Biochemist: The target is a nucleotide-binding universal stress protein of the UspA family, from Cohaesibacter: MVNKILVAIDIEHRDSAVRALKQAKLLAEACDAEIHVCFVLAYGFYDYVKPFLVEEVLKDTIANVKVELVGVIRQAGLSDEFVSRHVLKGGVHQQILLLAEKLKPAYIVLNGHSPDATSGVTGPVTAHIARLAPCNLLIVK

The starting nanobody is: EVQLVESGGGLVQTGDSLRLSCAASGSTFSISAMAWFRQAPGKQRELVARVFTDFDIKYADFAKVRFTISRDTAKQTVYLQMSSLRPEDTAVYYCAVLIKQTEYWGQGTQVTVSS

The predicted pose of the binder on its target:
């Protein structure tokens, strides 16, 4: 089985996301691992809008996120053509853990300490994942 | 120092099959992944298929049914079997490999599918 590394990033905090991906690159080099990057769109803000309007905003948002993911991956010095990308929606720690259960990575890599994040990986998310992760965890500060 | 040698391209007719090969050499490190990409005139390069060191394989939607990627790790070679070829499959096909998170590219081989 090929080793996998799952990197959960917050694209709104680009510098910390790039640092996390650079560390994941070092791990992948050492382990001959494939890299999986995810971003979780915490969609709770959209529950009260009409379904059609929410769907169109989500499509545009997901498209923008995909473009930003490619940029962050390239900035970290990774080959975006060989990195698997996952744009998820829902509860942040829940979606990361569900993906980890599916992928069974050797490591989950998170950027830590993000006191003012509006989405993505934050301190409380990191704490939940540290408690519940099924594999090794690397927190990149 | 890393060299990729692609072969098997050519001119074929609609409905024909074609097998592309790409042999990698010149690396002391293992090849993590091997892939085929294609670029049609005036279009952006796109993934056709990718294989990591075991059975993790990804296909583009257009390739899922008609194309098969495989690798021979002992020979450091990747293959693309293309069946039921169509004129829209006409493109330069590029081999690519990932070694220590660095990608290396072949020069490409032309596949032309006539009506």
């Amino acid at each position: 089985m090929v080793n996998k590394i799952l990197v959960a990033i917050d694209i709104e905090h680009r510098d910390s996301a790039v640092r996390a991906l650079k560390q994941a690159k070092l791990l992948a080099e050492a382990c001959d691992a494939e890299i999986h990057v995810c971003f979780v769109l915490a969609y709770g803000f959209y529950d009260y809008v009409k379904p059609f309007l929410v769907e169109e905003v989500l499509k545009d948002t997901i498209a923008n996120v995909k473009v930003e993911l490619v940029g962050v991956i390239r900035q970290a010095g990774l080959s975006d053509e060989f990195v698997s990308r996952h744009v998820l929606k829902g509860g942040v720690h829940q979606q990361i853990l569900l993906l980890a259960e599916k992928l069974k990575p050797a490591y989950i890599v998170l950027n830590g300490h993000s006191p003012d994040a509006t989405s993505g990986v934050t301190g409380p998310v990191t704490a939940h994942i540290a408690r519940l992760a099924p594999c090794n965890l690397l927190i990149v500060k | 120092e890393v060299q990729l040698v692609e072969s098997g391209g050519g001119l074929v007719q609609t409905g024909d099959s074609l097998r592309l090969s790409c042999a990698a050499s010149g690396s002391t490190f293992s090849i993590s992944a091997m892939a085929w990409f294609r670029q049609a005139p005036g279009k952006q390069r796109e993934l056709v298929a990718r294989v990591f060191t075991d059975f993790d394989i990804k296909y583009a939607d257009f390739a899922k049914v008609r194309f098969t990627i495989s690798r021979d790790t002992a020979k450091q070679t990747v293959y693309l079997q293309m069946s039921s070829l169509r004129p829209e499959d006409t493109a330069v096909y590029y081999c690519a490999v990932l070694i220590k998170q660095t990608e290396y590219w072949g020069q490409g081989t032309q596949v032309t599918v006539s009506s």

Structural biologist: All structures and binding changes here are computed predictions, not laboratory measurements.

Biochemist: The first candidate is F52Y+L98A. Binder Phe52 touches target Val2 and Glu34, and binder Leu98 rests on target Phe82. Should we consider it a downgrade?

Structural biologist: Yes, a large predicted downgrade, with no reliable binding pose. Alanine may leave Phe82 poorly covered, but either replacement could be responsible.

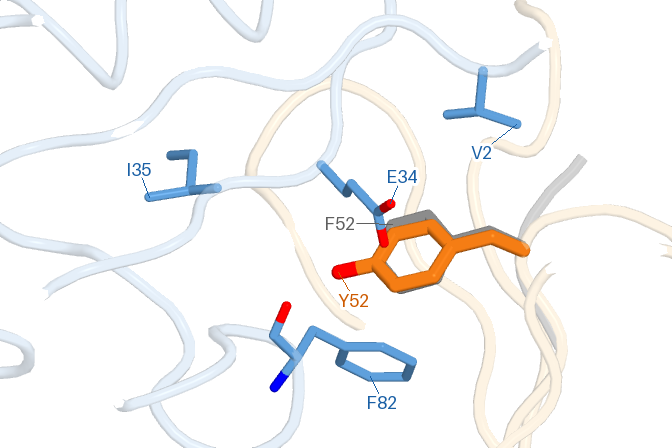
F52Y is overlaid on the earlier pose near target Val2, Glu34 and Phe82, with the old side chain gray, the new orange and target residues blue. Dashes in these pictures mark polar contacts in a single prediction; the text counts only contacts that most of the models share.

Biochemist: Binder Glu103 hydrogen-bonds to target Ser79 and lies against Ser79 and Phe82. Is E103Y a help, a hindrance or neither?

Structural biologist: A major hindrance in the prediction, which yields no convincing complex. The bulky ring probably cannot reproduce glutamate's hydrogen bond.

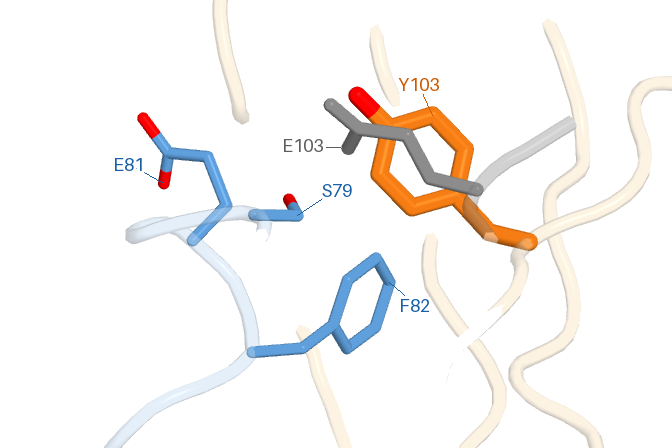
E103Y is shown beside target Ser79, Glu81 and Phe82.

Biochemist: Binder Asp54, in CDR2, has no steady target contact. Does D54S make the binder less sticky?

Structural biologist: No, it is predicted to be stickier, and becomes the current lead. Ser54 touches target Val2 and hydrogen-bonds to target Glu34 through both backbone and side chain. Binder Leu47 and Lys58 also reach target Glu81, the lysine through a salt bridge. Swapping a negative charge for a hydroxyl likely lets the loop settle beside acidic Glu34.

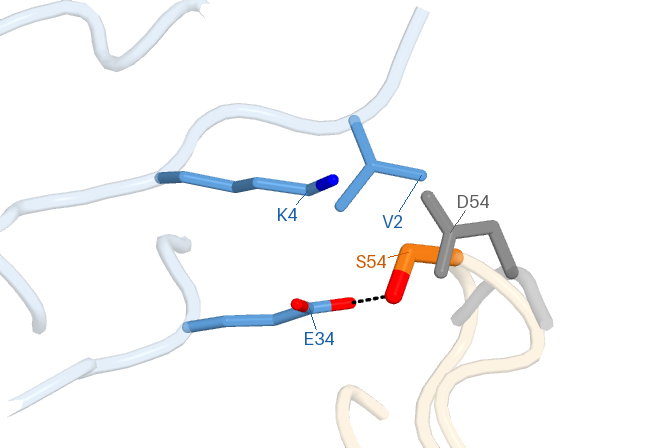
D54S is shown near target Val2, Lys4 and Glu34, with the old binder overlaid on the new pose.

Biochemist: Binder Ser32, in CDR1, also lacks a steady partner. Does S32T tend to improve or spoil binding?

Structural biologist: It improves predicted binding, and is carried forward. Thr32 meets target Asp32, perhaps helped by its extra methyl group. Binder Lys100 gains a salt bridge to that aspartate and contact with target Glu29.

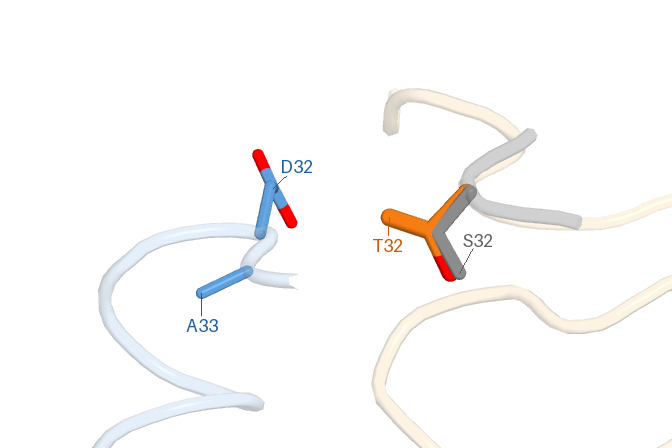
S32T is shown with target Asp32 and Ala33.

Biochemist: Binder Ala33 and Arg50 both touch target Phe82. Arg50 also hydrogen-bonds to the backbone of target Glu81, and binder Ser54 to target Glu34. How is binding affected by A33E+R50N+S54G?

Structural biologist: Very negatively, by prediction, and no dependable pose emerges. A charge beside Phe82 or the loss of side-chain hydrogen bonds could each contribute, but they cannot be separated here.

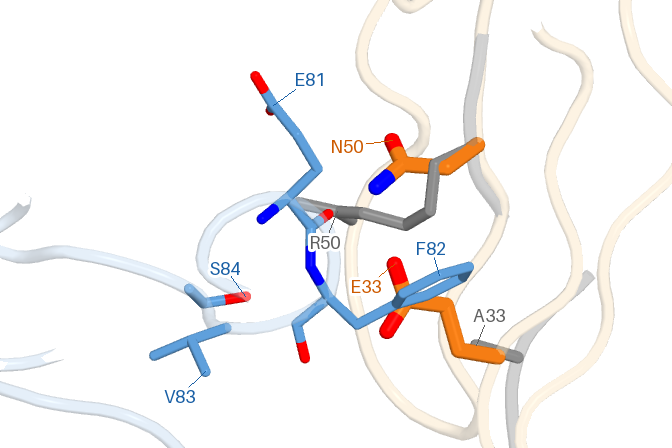
R50N and A33E are overlaid on the earlier pose near target Glu81, Phe82 and Ser84.

Biochemist: Binder Leu98, in CDR3, leans on target Phe82. What is the expected outcome of L98W relative to the current lead?

Structural biologist: Likely much impaired. The binder can no longer be placed with confidence, which suggests tryptophan is too large for the space beside that ring.

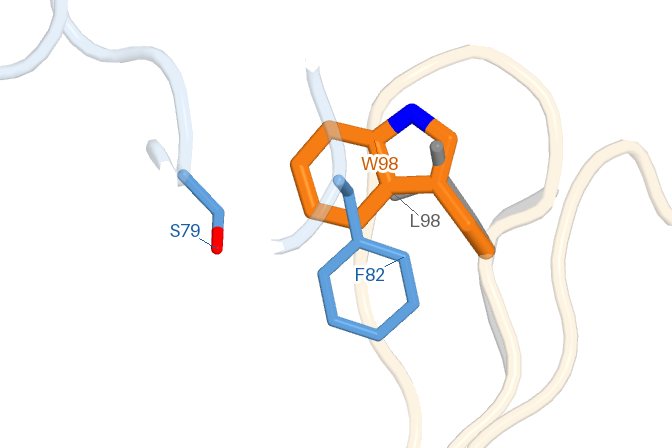
L98W is shown with target Ser79 and Phe82.

Biochemist: In CDR1, binder Ser30 touches target Asp32, and binder Ala33 touches target Phe82. Is S30G+A33G a downgrade?

Structural biologist: No, a predicted upgrade, and it becomes the current lead. Both glycines only graze those partners, while binder Thr32 gains contact with target Ala33. Extra room or backbone freedom may help the loop fit, though neither replacement can take sole credit.

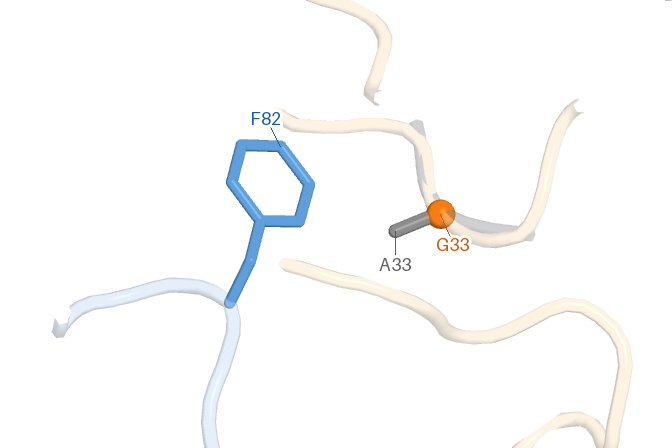
A33G is shown beside target Phe82.

Biochemist: Binder Thr53 just brushes target Val2 and Glu34. What is your verdict on T53N: help or hindrance?

Structural biologist: Neither, really, in the prediction, so threonine stays. Asn53 sits against Val2, but binder Thr32 loses contact with target Ala33, and the two effects may cancel.

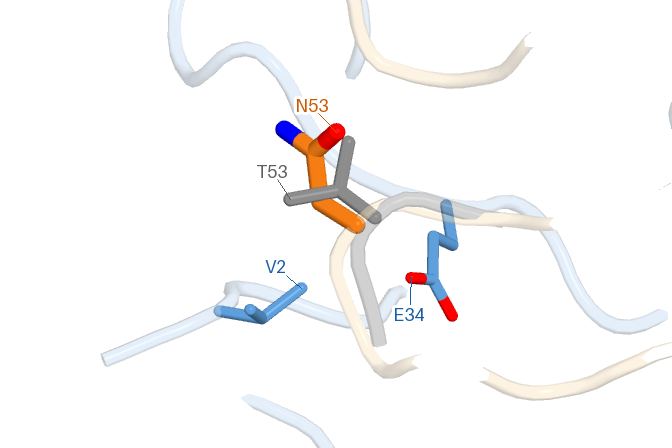
T53N is shown with target Val2 and Glu34.

Biochemist: Binder Ser54 touches target Val2 and hydrogen-bonds to target Glu34. With S54I, does the binder become less sticky?

Structural biologist: Yes, far less sticky, as modelled. Ile54 finds no steady partner, and binder Asp56 loses a hydrogen bond to target Ser84 and sits near the like charge of Glu34. Position 54 seems to need a small hydrogen-bond donor, which neither isoleucine nor aspartate supplies.

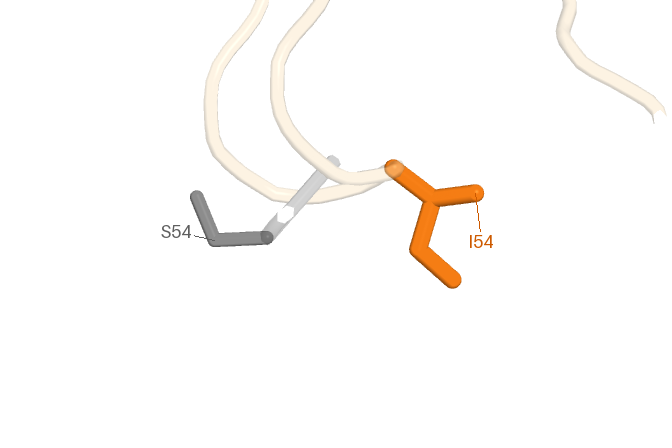
S54I is shown with the old binder overlaid on the new pose and no target residue close enough to draw.

Biochemist: In the binder's CDR2, Phe52 lies against target Glu34 and Phe82, Phe55 has no steady contact, and Asp56 hydrogen-bonds to target Ser84. Does F52L+F55G+D56Y improve or spoil binding?

Structural biologist: It improves computed binding, and all three are kept. Leu52 retains both partners, Gly55 still has none, and Tyr56 reaches target His36, His86 and Leu103. Binder Thr53 adds contact with target Val2 and a backbone hydrogen bond to Glu34. An aromatic ring plausibly suits that histidine and leucine patch, though the gain belongs to the set.

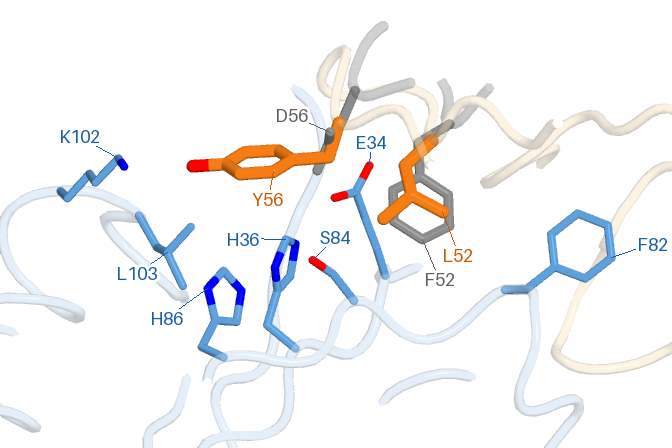
F52L and D56Y are shown with target Glu34, His36, Phe82, His86 and Leu103.

Biochemist: Binder Leu52 now touches target Glu34 and Phe82. How is binding affected by L52F alone?

Structural biologist: Very negatively, the prediction says, so leucine matters in this setting. Phenylalanine keeps the same partners, but binder Thr53 and Ser54 lose their backbone hydrogen bonds to Glu34. The larger ring probably pushes the loop out of position.

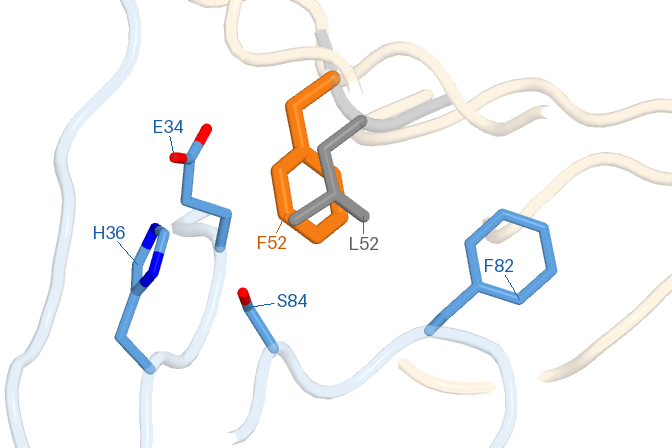
L52F is shown among target Glu34, His36, Phe82 and Ser84.

Biochemist: Binder Tyr56 lies on target His36, His86 and Leu103, while binder Ala96 skims target Phe82. What do you expect of Y56K+A96D against the current lead?

Structural biologist: Binding is expected to be impaired. Lys56 only grazes target Ser84 and His86, Asp96 presses against Phe82, and binder Thr53 and Lys100 each lose a hydrogen bond. Both the lost aromatic packing and a charge beside a hydrophobic ring are plausible causes.

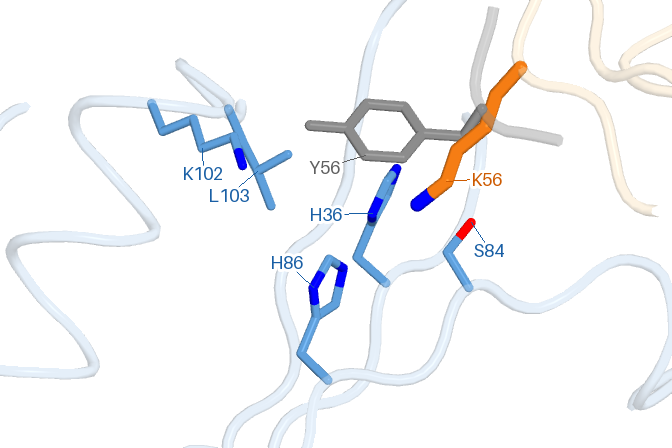
Y56K is shown near target His36, Ser84, His86 and Leu103.

Biochemist: Binder Thr32 now sits against target Ala33 and Glu34. Should T32R count as a downgrade?

Structural biologist: Yes, a steep predicted downgrade. Arg32 touches target Val2 and forms a salt bridge with target Asp32 and a hydrogen bond to its backbone, yet binder Thr53 loses its backbone bond to Glu34. The new contacts do not explain the drop; perhaps the long side chain displaces CDR2.

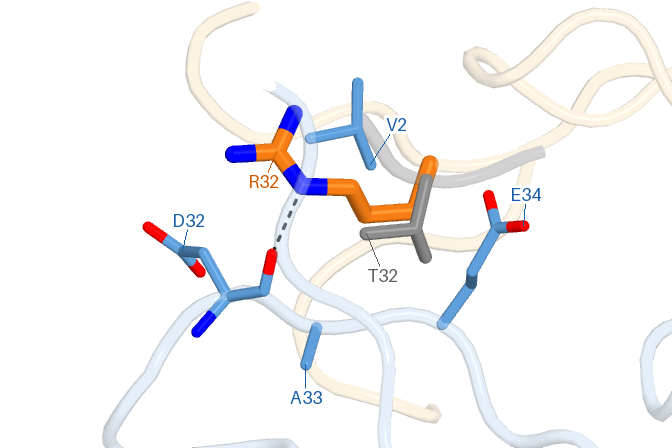
T32R is shown with target Val2, Asp32, Ala33 and Glu34.

Biochemist: Back to binder Leu98, on target Phe82. Is L98I a help, a hindrance or neither?

Structural biologist: Neither, as computed, so leucine stays. Ile98 keeps that contact, and binder Gln101 picks up target Ile35. Unlike tryptophan, an aliphatic side chain of the same size appears to fit.

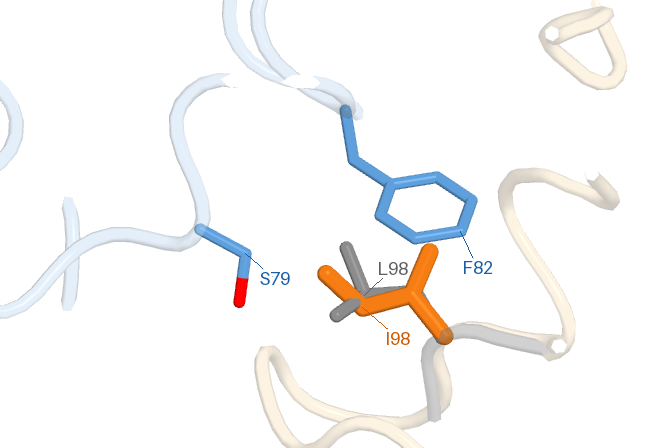
L98I is shown beside target Ser79 and Phe82.

Biochemist: Binder Gly33 makes only glancing contact with target Phe82. Does G33S leave the binder less sticky?

Structural biologist: Yes, it is predicted to be much less sticky, with no trustworthy pose. Alanine is tolerated in earlier candidates, so serine's polar hydroxyl may be the trouble, or the space may have tightened.

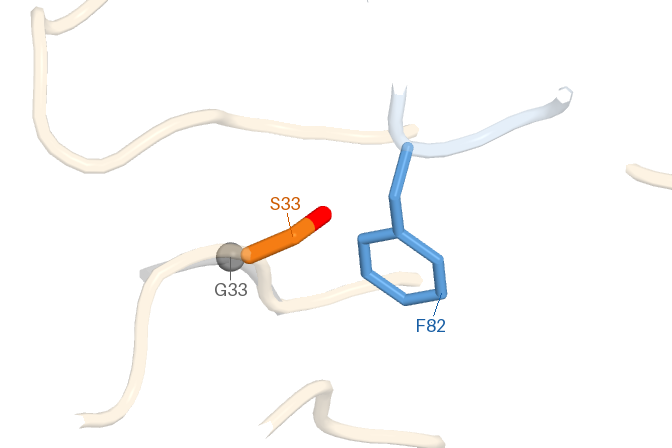
G33S is overlaid on the earlier pose beside target Phe82.

Biochemist: Binder Gly33 skims target Phe82, binder Tyr56 covers the target's histidine and leucine patch, and binder Glu103 meets target Ser79 and Phe82. Does G33V+Y56L+E103Y improve or spoil binding?

Structural biologist: It badly spoils predicted binding, leaving no credible complex. That fits the earlier results for E103Y and for enlarging Gly33, but says little about Leu56 itself.

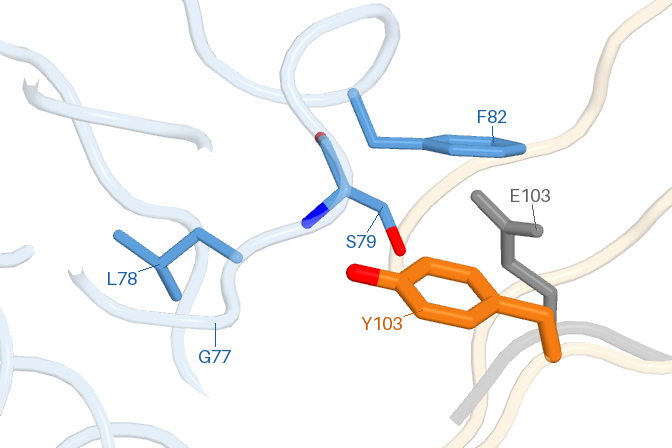
E103Y is overlaid on the earlier pose near target Leu78, Ser79 and Phe82.

Biochemist: Binder Ala35 and Arg50 flank target Phe82, Arg50 bonds to the backbone of target Glu81, and binder Tyr56 covers target His36, His86 and Leu103. How is binding affected by A35P+R50Y+Y56F?

Structural biologist: Very negatively in the prediction, with the binder's placement uncertain. Proline may distort its strand, and tyrosine may miss arginine's hydrogen bond. Phe56 looks milder, but none is tested alone.

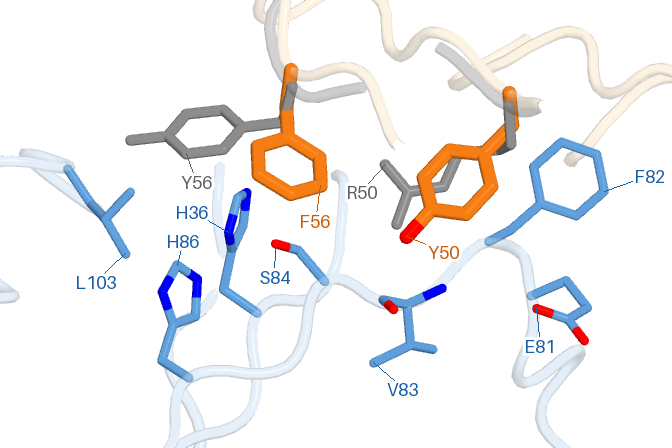
R50Y and Y56F are overlaid on the earlier pose near target His36, Glu81, Phe82 and His86.

Biochemist: Which candidate is best overall?

Structural biologist: The one carrying S30G+S32T+A33G+F52L+D54S+F55G+D56Y. It is predicted to bind far better than the start, with a confidently modelled interface: EVQLVESGGGLVQTGDSLRLSCAASGSTFGITGMAWFRQAPGKQRELVARVLTSGYIKYADFAKVRFTISRDTAKQTVYLQMSSLRPEDTAVYYCAVLIKQTEYWGQGTQVTVSS

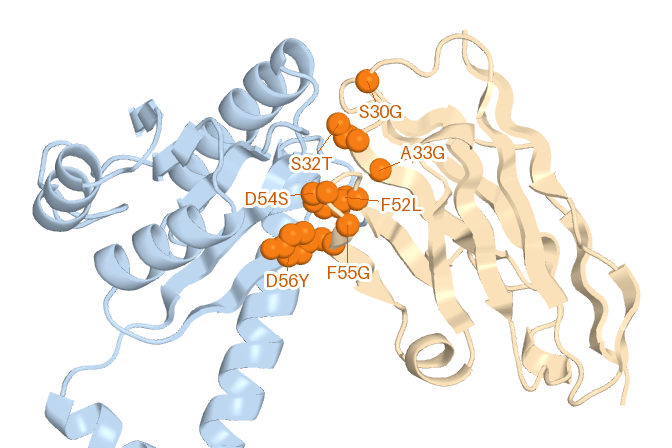
The final complex shows the target in pale blue and the binder in pale orange, with side chains that differ from the start as orange spheres.

Biochemist: So what does this target want from a binder?

Structural biologist: The predictions favor a snug enclosure for target Phe82, built from binder Ala35, Arg50, Leu52, Leu98 and Glu103. They prefer leucine at 52, accept leucine or isoleucine at 98, and favor keeping glycine at neighboring 33. Arg50 and Glu103 also hydrogen-bond to target Glu81 and Ser79 respectively, while binder Phe37, Leu47 and Lys58 surround Glu81.

Around target Glu34, they favor binder Thr32, a small hydroxyl at 54, and backbone hydrogen bonds from 53 and 54. Binder Tyr56 appears to suit target His36, His86 and Leu103, though it is never changed alone. Binder Lys100 pairs with target Asp32, and binder Gln101 lies along the target helix bearing Lys25 and Glu29.

The predictions argue against bulky aromatics at binder positions 52, 98 and 103, serine at 33, isoleucine or aspartate at 54, and arginine at 32, even when it adds a salt bridge.